# Designing a minibinder for a Capnocytophaga DUF2750 protein

The target is a DUF2750 domain-containing protein from Capnocytophaga, and the sequence here may be just one domain of it.

Target sequence: MQQELLDSYYHFIREVVTTQTVYCLRDVQSEYVAACTSNDFVSQDQEEEVGVFVFWSEKEAAEACQKEEWEEYKVDEIPLSEFMEEWCLDMYQDDIVAGINFSSDLYGYEESALELLKTLIDEVEVQRVSLSFNSFTSLDDLKEYVKENEIE

The binder is a 93-residue minibinder that starts as: SRVITLALPDGFEASIEEAPGNSDLYLVRVRGEDAPRLKEVVARLVEELEGEGAEVEVAPGMIGLRVRVRIDVEDPMEFIERKLRRVAEEVLQ

Predicted structure:
Amino acid sequence: MQQELLDSYYHFIREVVTTQTVYCLRDVQSEYVAACTSNDFVSQDQEEEVGVFVFWSEKEAAEACQKEEWEEYKVDEIPLSEFMEEWCLDMYQDDIVAGINFSSDLYGYEESALELLKTLIDEVEVQRVSLSFNSFTSLDDLKEYVKENEIE
Amino acid sequence: SRVITLALPDGFEASIEEAPGNSDLYLVRVRGEDAPRLKEVVARLVEELEGEGAEVEVAPGMIGLRVRVRIDVEDPMEFIERKLRRVAEEVLQ
Repeated sequence: MQQELLDSYYHFIREVVTTQTVYCLRDVQSEYVAACTSNDFVSQDQEEEVGVFVFWSEKEAAEACQKEEWEEYKVDEIPLSEFMEEWCLDMYQDDIVAGINFSSDLYGYEESALELLKTLIDEVEVQRVSLSFNSFTSLDDLKEYVKENEIE
Repeated sequence: SRVITLALPDGFEASIEEAPGNSDLYLVRVRGEDAPRLKEVVARLVEELEGEGAEVEVAPGMIGLRVRVRIDVEDPMEFIERKLRRVAEEVLQ
């Protein structure tokens, strides 16, 4: 069970770097992305629930989760470079956790947005993929920014 | 880098900041519960900024819209802030 979630997480990492596309579910009326409450993370004061935004490596996996509270949501695409430089950093700043490749049971691996970003950077380097960023001049520039802003 | 945070009418919010690794790019984030009015605020802001010669790109954000702005004016942060406040007042009130 835990290994299965971890396998699905690393599948996400490899696949989104290969395709350079991340999928989410978005409510067309509110423009909000699919969110839920964390099963694995608690706030620093342990009195607040931690929000999770959910992402998938494949369109079909996201479609399998269009049910219950997300029934009316539509699949949307996020370019990998935008996901890395804007989404992950914004989520980290807002203390929002990433839910990765949730199954049709609306459950899956959860990870810190900053750790997810670091893992994606490593995979981009492994696959030797070229990415263009808006906010950063290069992957190395983004990587240095992450190092300087990491909370220990 | 400096971040300007704005409280706008009807519970709308925005922020403006210089992109972390790119000093000629400004990132505007606008959010609010009413998506049609959110889109109208952003569309009007884009029209105003492009009218001043800006390069502007809009993208969906996590809980709102993001606007990427390149503009050659004195103090772009303050310039964008003034335009956004005016547009928000016209659309939201």

The target's site combines acidic helical residues (E82, E86, D90, D94) with a hydrophobic patch (V33, F53, W87, M91, I96). Nearby lie the strand residues R26, E31, Y32 and D76, and loops bearing Q29, S30 and N134 to F136.

All structures and binding outcomes here are computer predictions, not measurements. Each variant is built on the running best and compared with it.

## M62F/R68K

Q: The binder's loop residue M62 packs against the target's F53, W87, D90 and M91 and makes a backbone hydrogen bond with V33. Its strand residue R68 forms salt bridges with the target's E82 and E86 and touches N134. What happens with phenylalanine at 62 and lysine at 68?

A: Predicted affinity falls, and the starting design remains the running best. The variant has no reliable pose from which to read contacts. A rigid ring may fit the patch less well than flexible methionine, or lysine may bridge the glutamates less well than arginine's broad guanidinium group.

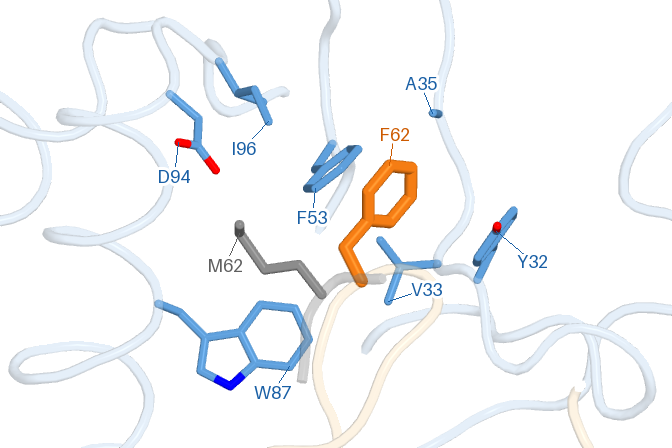
M62F, laid onto the starting pose near the target's V33, F53 and W87, with the old side chain gray, the new one orange and target residues blue. Throughout, dashed lines are the polar contacts of just the one model drawn; some don't hold up in repeat predictions, and the text doesn't count them.

## N22S/M62P

Q: In a binder loop, N22 hydrogen-bonds to the backbone of the target's N134 and S135, while M62 lies on the hydrophobic patch. How do serine and proline fare in their places?

A: This variant is expected to be a weaker binder and is set aside. Its placement is uncertain, but proline lacks both methionine's reach and a backbone NH, so it could disturb the packing and the pairing with the target's V33. The shorter serine may also contribute.

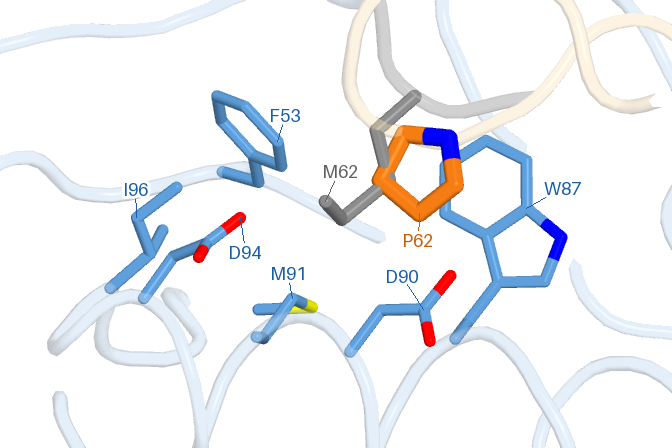
M62P beside the target's F53, W87, D90 and M91.

## P60R/I63K

Q: The binder's P60, on a strand, only grazes the target's R26, E82 and W87. Its loop residue I63 rests on the target's Y32. What comes of making both basic?

A: Predicted affinity rises sharply, and this becomes the running best. R60 forms a salt bridge with the target's D76 and packs against R26 despite their like charges. K63 lies on the target's Y32 and F53. The binder's E33 also gains contact with Y32, and its A35 with the target's Q29. The new salt bridge is a plausible cause, though this variant cannot separate the changes.

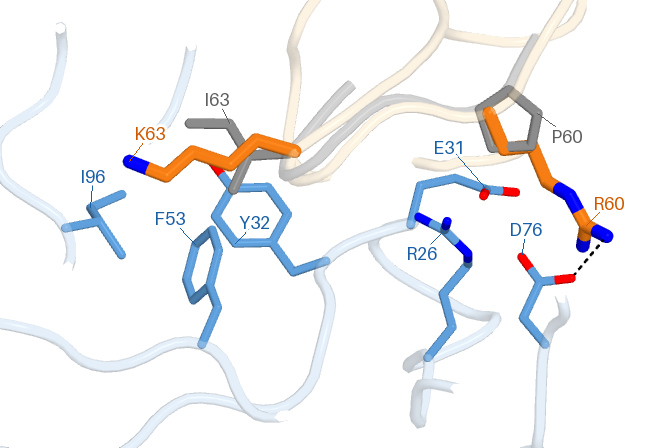
P60R/I63K with the target's R26, Y32, F53 and D76.

## R29L/A35I

Q: The binder's strand residue R29 pairs with the target's D90. Its helical A35 sits against the target's Q29 and S30, with a backbone hydrogen bond to Q29. What do leucine and isoleucine do here?

A: Predicted binding is greatly reduced, so neither change is kept. L29 makes no lasting contact, and I35 packs on the target's S30 and E31 without the bond to Q29. The binder's R31, E33 and L38 lose contacts too, although K63 gains a salt bridge with the target's D94. Losing the charge opposite D90 and crowding a close backbone approach are both possible costs.

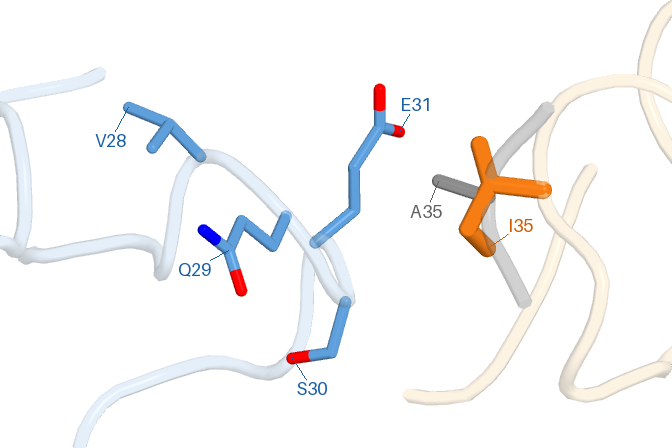
A35I next to the target's Q29, S30 and E31.

## K39N/G64L

Q: The target's E31 forms a salt bridge with the binder's helical K39 and is brushed by the binder's loop residue G64. What if these become asparagine and leucine?

A: The pair is predicted to destabilize the complex severely and is dropped. No dependable pose emerges. Asparagine cannot supply the charge that suits E31, and leucine may crowd a loop where glycine needs little room.

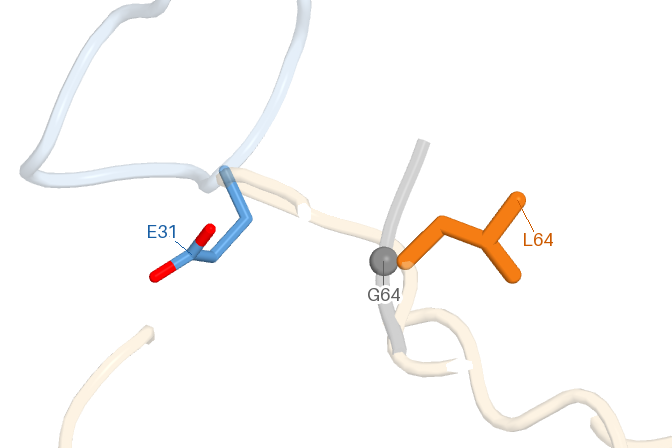
G64L, laid onto the earlier design's pose, beside the target's E31.

## N22Y/R66F

Q: The binder's N22 hydrogen-bonds to the target's backbone at N134 and S135, and its strand residue R66 forms salt bridges with the target's E86 and D90. How does an aromatic ring at each position fare?

A: Predicted affinity falls steeply, and the running best stands. The model cannot place this variant with confidence. Phenylalanine would leave the acidic helix without one of its charged partners, and tyrosine may be too bulky for asparagine's spot.

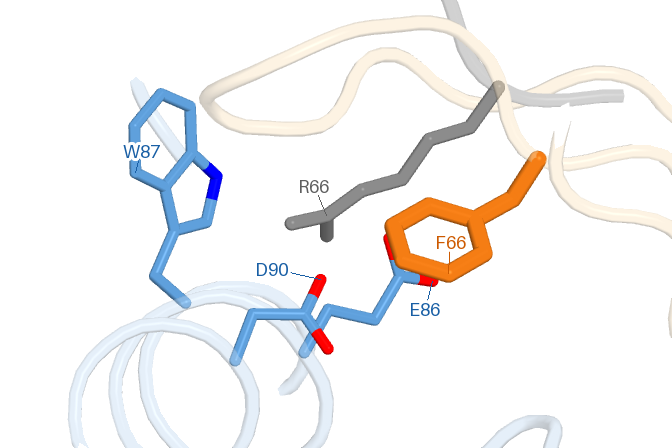
R66F facing the target's E86, W87 and D90.

## R29K/K39R

Q: The binder's R29 pairs with the target's D90, and its K39 with the target's E31. What follows when arginine and lysine trade places?

A: Predicted binding is improved, and both changes are carried forward. Each position keeps its salt bridge. The binder's G64 gains a backbone hydrogen bond with the target's E31, while binder residues 19 to 21 lose contacts with the target's S135. The swap may let the binder settle better near E31, but neither change can be credited alone.

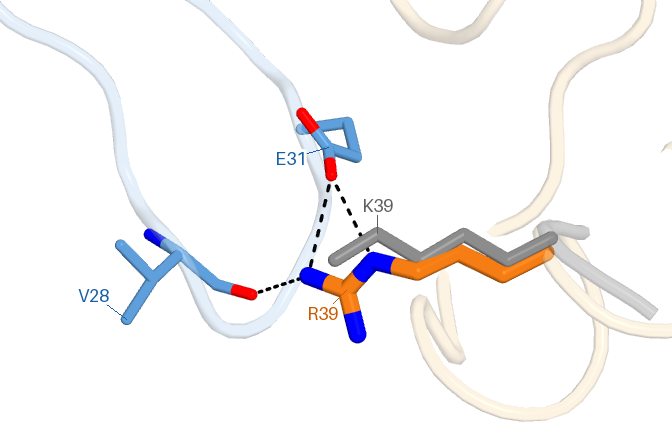
K39R near the target's V28 and E31.

## M62W/L65N

Q: The binder's M62 packs on the target's F53, W87, D90 and M91, while its strand residue L65 hardly reaches the target's E31. What is the effect of tryptophan at 62 and asparagine at 65?

A: The result is expected to be a much weaker binder and is not kept. W62 spreads to the target's D94 and I96 but gives up M91 and the backbone bond with V33. N65 remains marginal to the interface. The binder's N22 and A35 lose hydrogen bonds, despite gains at G21 and K63. The large ring may displace the loop, though a polar residue at 65 could also unsettle the binder's fold.

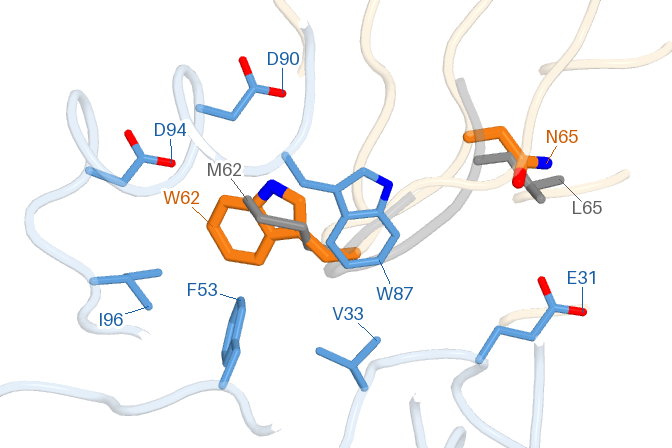
M62W/L65N with the target's E31, V33, F53, W87 and I96.

## L38M/R68F

Q: The binder's helical L38 leans on the target's E31, and its R68 bridges the target's E82 and E86. What do methionine and phenylalanine bring?

A: Predicted binding is heavily reduced, leaving the running best as it is. There is no trustworthy pose to inspect. Removing the positive charge between the glutamates seems a likelier cause than the milder leucine-to-methionine change.

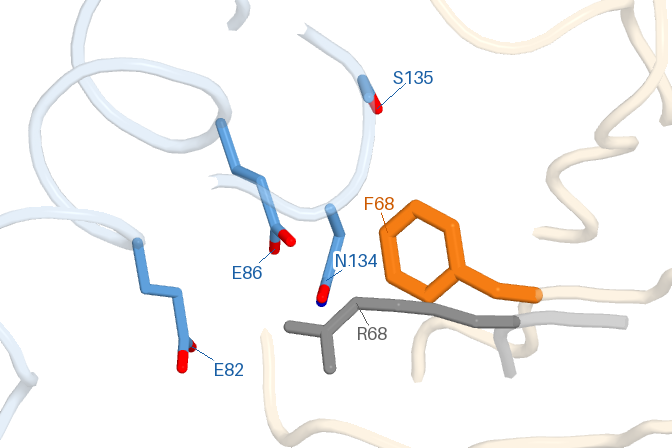
R68F near the target's E82, E86 and N134.

## R39L/R68G

Q: The binder's R39 pairs with the target's E31, and its R68 with the target's E82 and E86. How does the design respond to leucine and glycine there?

A: Predicted affinity falls a long way, and the variant is discarded. Neither new residue holds a steady contact, and the binder's N22 and A35 lose packing as well. The missing salt bridges are the likely explanation, and glycine may also loosen its strand.

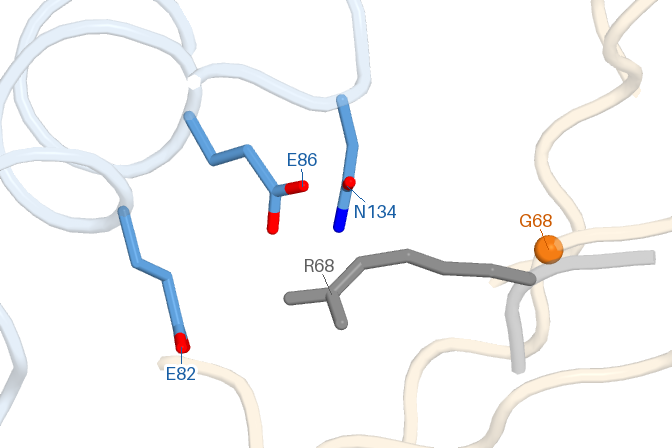
R68G with the target's E82, E86 and N134.

## M62F/R68S

Q: The binder's M62 covers the target's hydrophobic patch, and its R68 engages the target's E82, E86 and N134. What happens when phenylalanine at 62 comes with serine at 68?

A: These changes are predicted to destabilize the complex greatly, so the running best holds. F62 keeps methionine's packing partners and adds the target's I96, but lacks the backbone bond with V33. S68 makes no stable contact, and the binder's N22, A35 and L38 lose packing. Wider hydrophobic contact apparently cannot make up for the lost polar interactions.

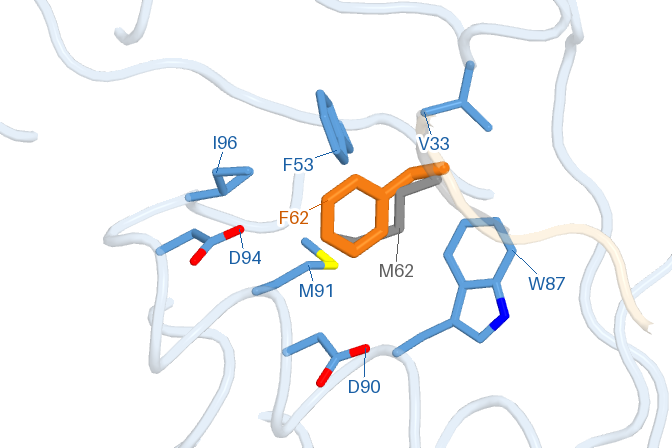
M62F among the target's V33, F53, W87, M91 and I96.

## R60A/K63I

Q: The binder's R60 pairs with the target's D76 and lies along R26, while its K63 rests on the target's Y32 and F53. What about alanine at 60, with isoleucine restored at 63?

A: Predicted binding is much reduced, and the variant is not adopted. I63 still packs on both rings, whereas A60 only skims the target's R26, D76 and W87. This points to the loss of arginine at 60 as the main cost.

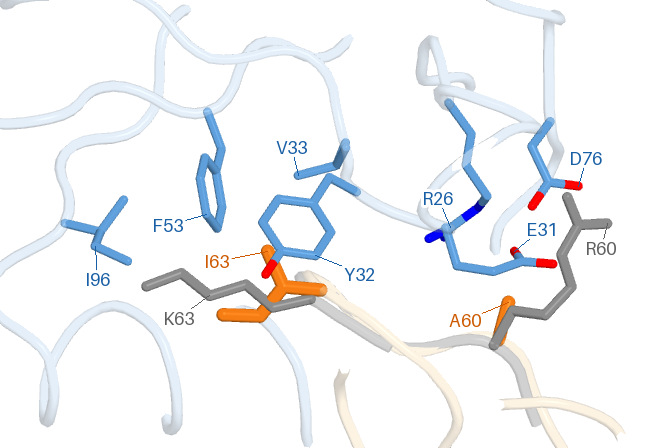
R60A/K63I beside the target's R26, Y32, F53 and D76.

## P20S/R60Y

Q: The binder's loop residue P20 packs against the target's F136 and Y145, and its R60 reaches the target's D76. How do serine and tyrosine compare?

A: A far weaker binder is expected, so both changes are left behind. The pose is uncertain. Tyrosine cannot form the salt bridge, and serine probably offers the aromatic rings a poorer surface than proline does.

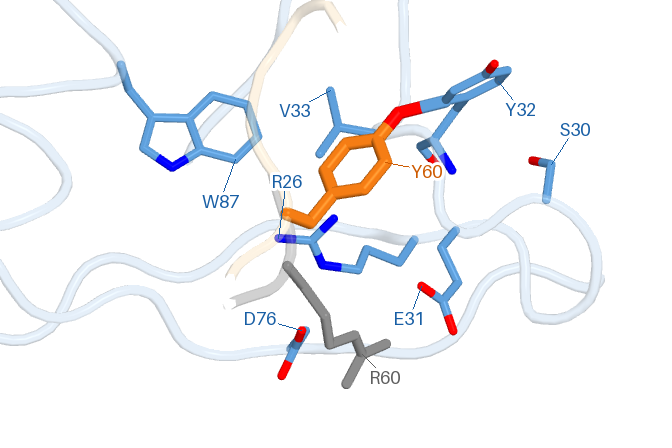
R60Y near the target's R26, D76 and W87.

## G61S/K63M

Q: In a binder loop, the backbone of G61 hydrogen-bonds to the target's R26, and K63 lies on the target's Y32 and F53. What do serine and methionine do?

A: Predicted binding is essentially unchanged, and the running best is retained. M63 packs on the same rings. S61 lacks the bond to R26, and the binder's N22 loses its bond to the target's N134. Those bonds appear dispensable here, and position 63 seems to need nonpolar surface more than charge.

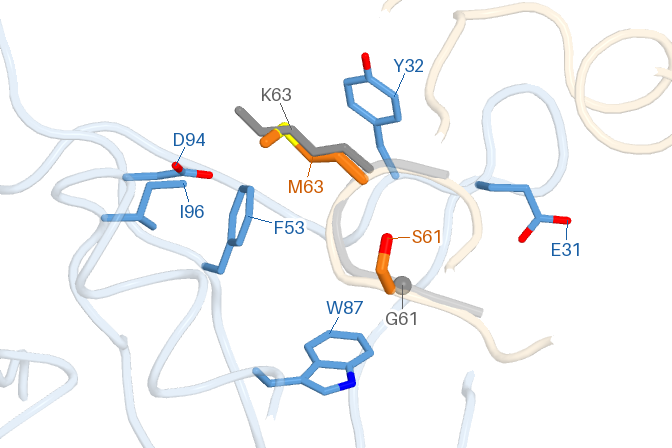
G61S/K63M with the target's E31, Y32, F53 and W87.

## T5E/L27I

Q: On the binder's strands, T5 has no steady contact with the target and L27 just grazes the target's S135. What follows from glutamate at 5 and isoleucine at 27?

A: Predicted affinity rises, making this the running best. E5 stays clear of the target, and I27 only brushes its E86. The binder's K63 gains a salt bridge with the target's D94, and its R70 replaces N22 in bonding to the backbone of the target's N134. The changed residues' own contacts do not explain the gain, which may be indirect.

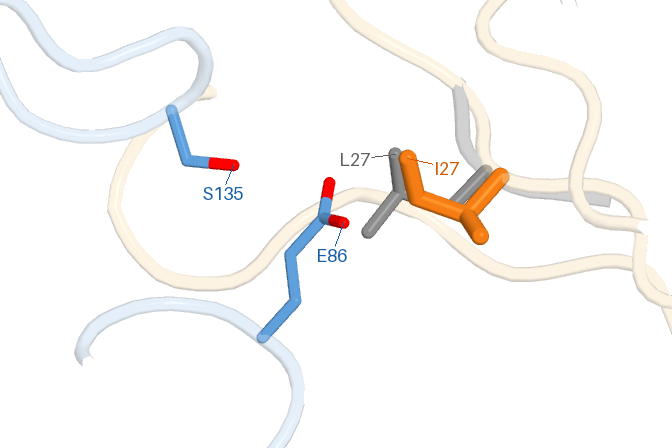
L27I near the target's E86 and S135.

## The best design

The overall best carries T5E/L27I/R29K/K39R/P60R/I63K. Its modelled interface is confident, and its predicted binding is greatly improved over the start.

Its sequence: SRVIELALPDGFEASIEEAPGNSDLYIVKVRGEDAPRLREVVARLVEELEGEGAEVEVARGMKGLRVRVRIDVEDPMEFIERKLRRVAEEVLQ

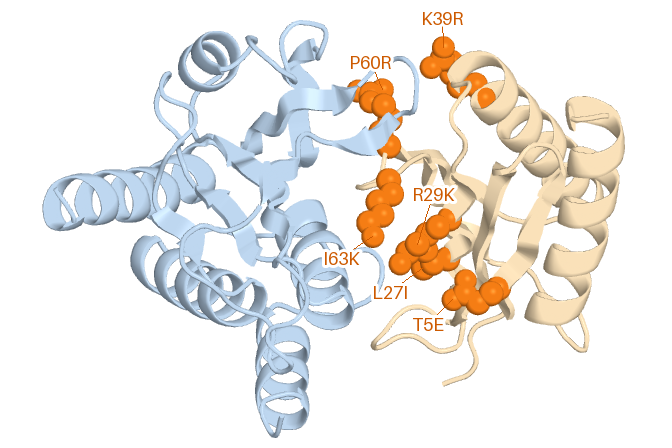
The final complex, with the target pale blue, the binder pale orange and side chains that differ from the start as orange spheres.

## What this target wants

Because the changes come in pairs, preferences at single positions are inferences. The predictions favor basic binder residues facing the target's acids: R60 at D76, R39 at E31, K29 at D90, R66 at E86 and D90, and R68 at E82 and E86. Every variant that removes one of these charges has much lower predicted affinity. Charge alone may not suffice at 68, since the lysine variant also fares worse, albeit alongside M62F.

At binder position 62, the predictions favor methionine, which packs on the target's F53, W87 and M91 while its backbone pairs with V33. Position 63 accepts lysine or methionine against the target's Y32 and F53. The best design also keeps small residues at 35 and 64, whose backbones bond to the target's Q29 and E31, and proline at 20 against the target's F136 and Y145.

The predictions argue against neutralizing the basic positions that ring the patch, putting proline or an aromatic ring at 62, and adding bulk where the two backbones meet.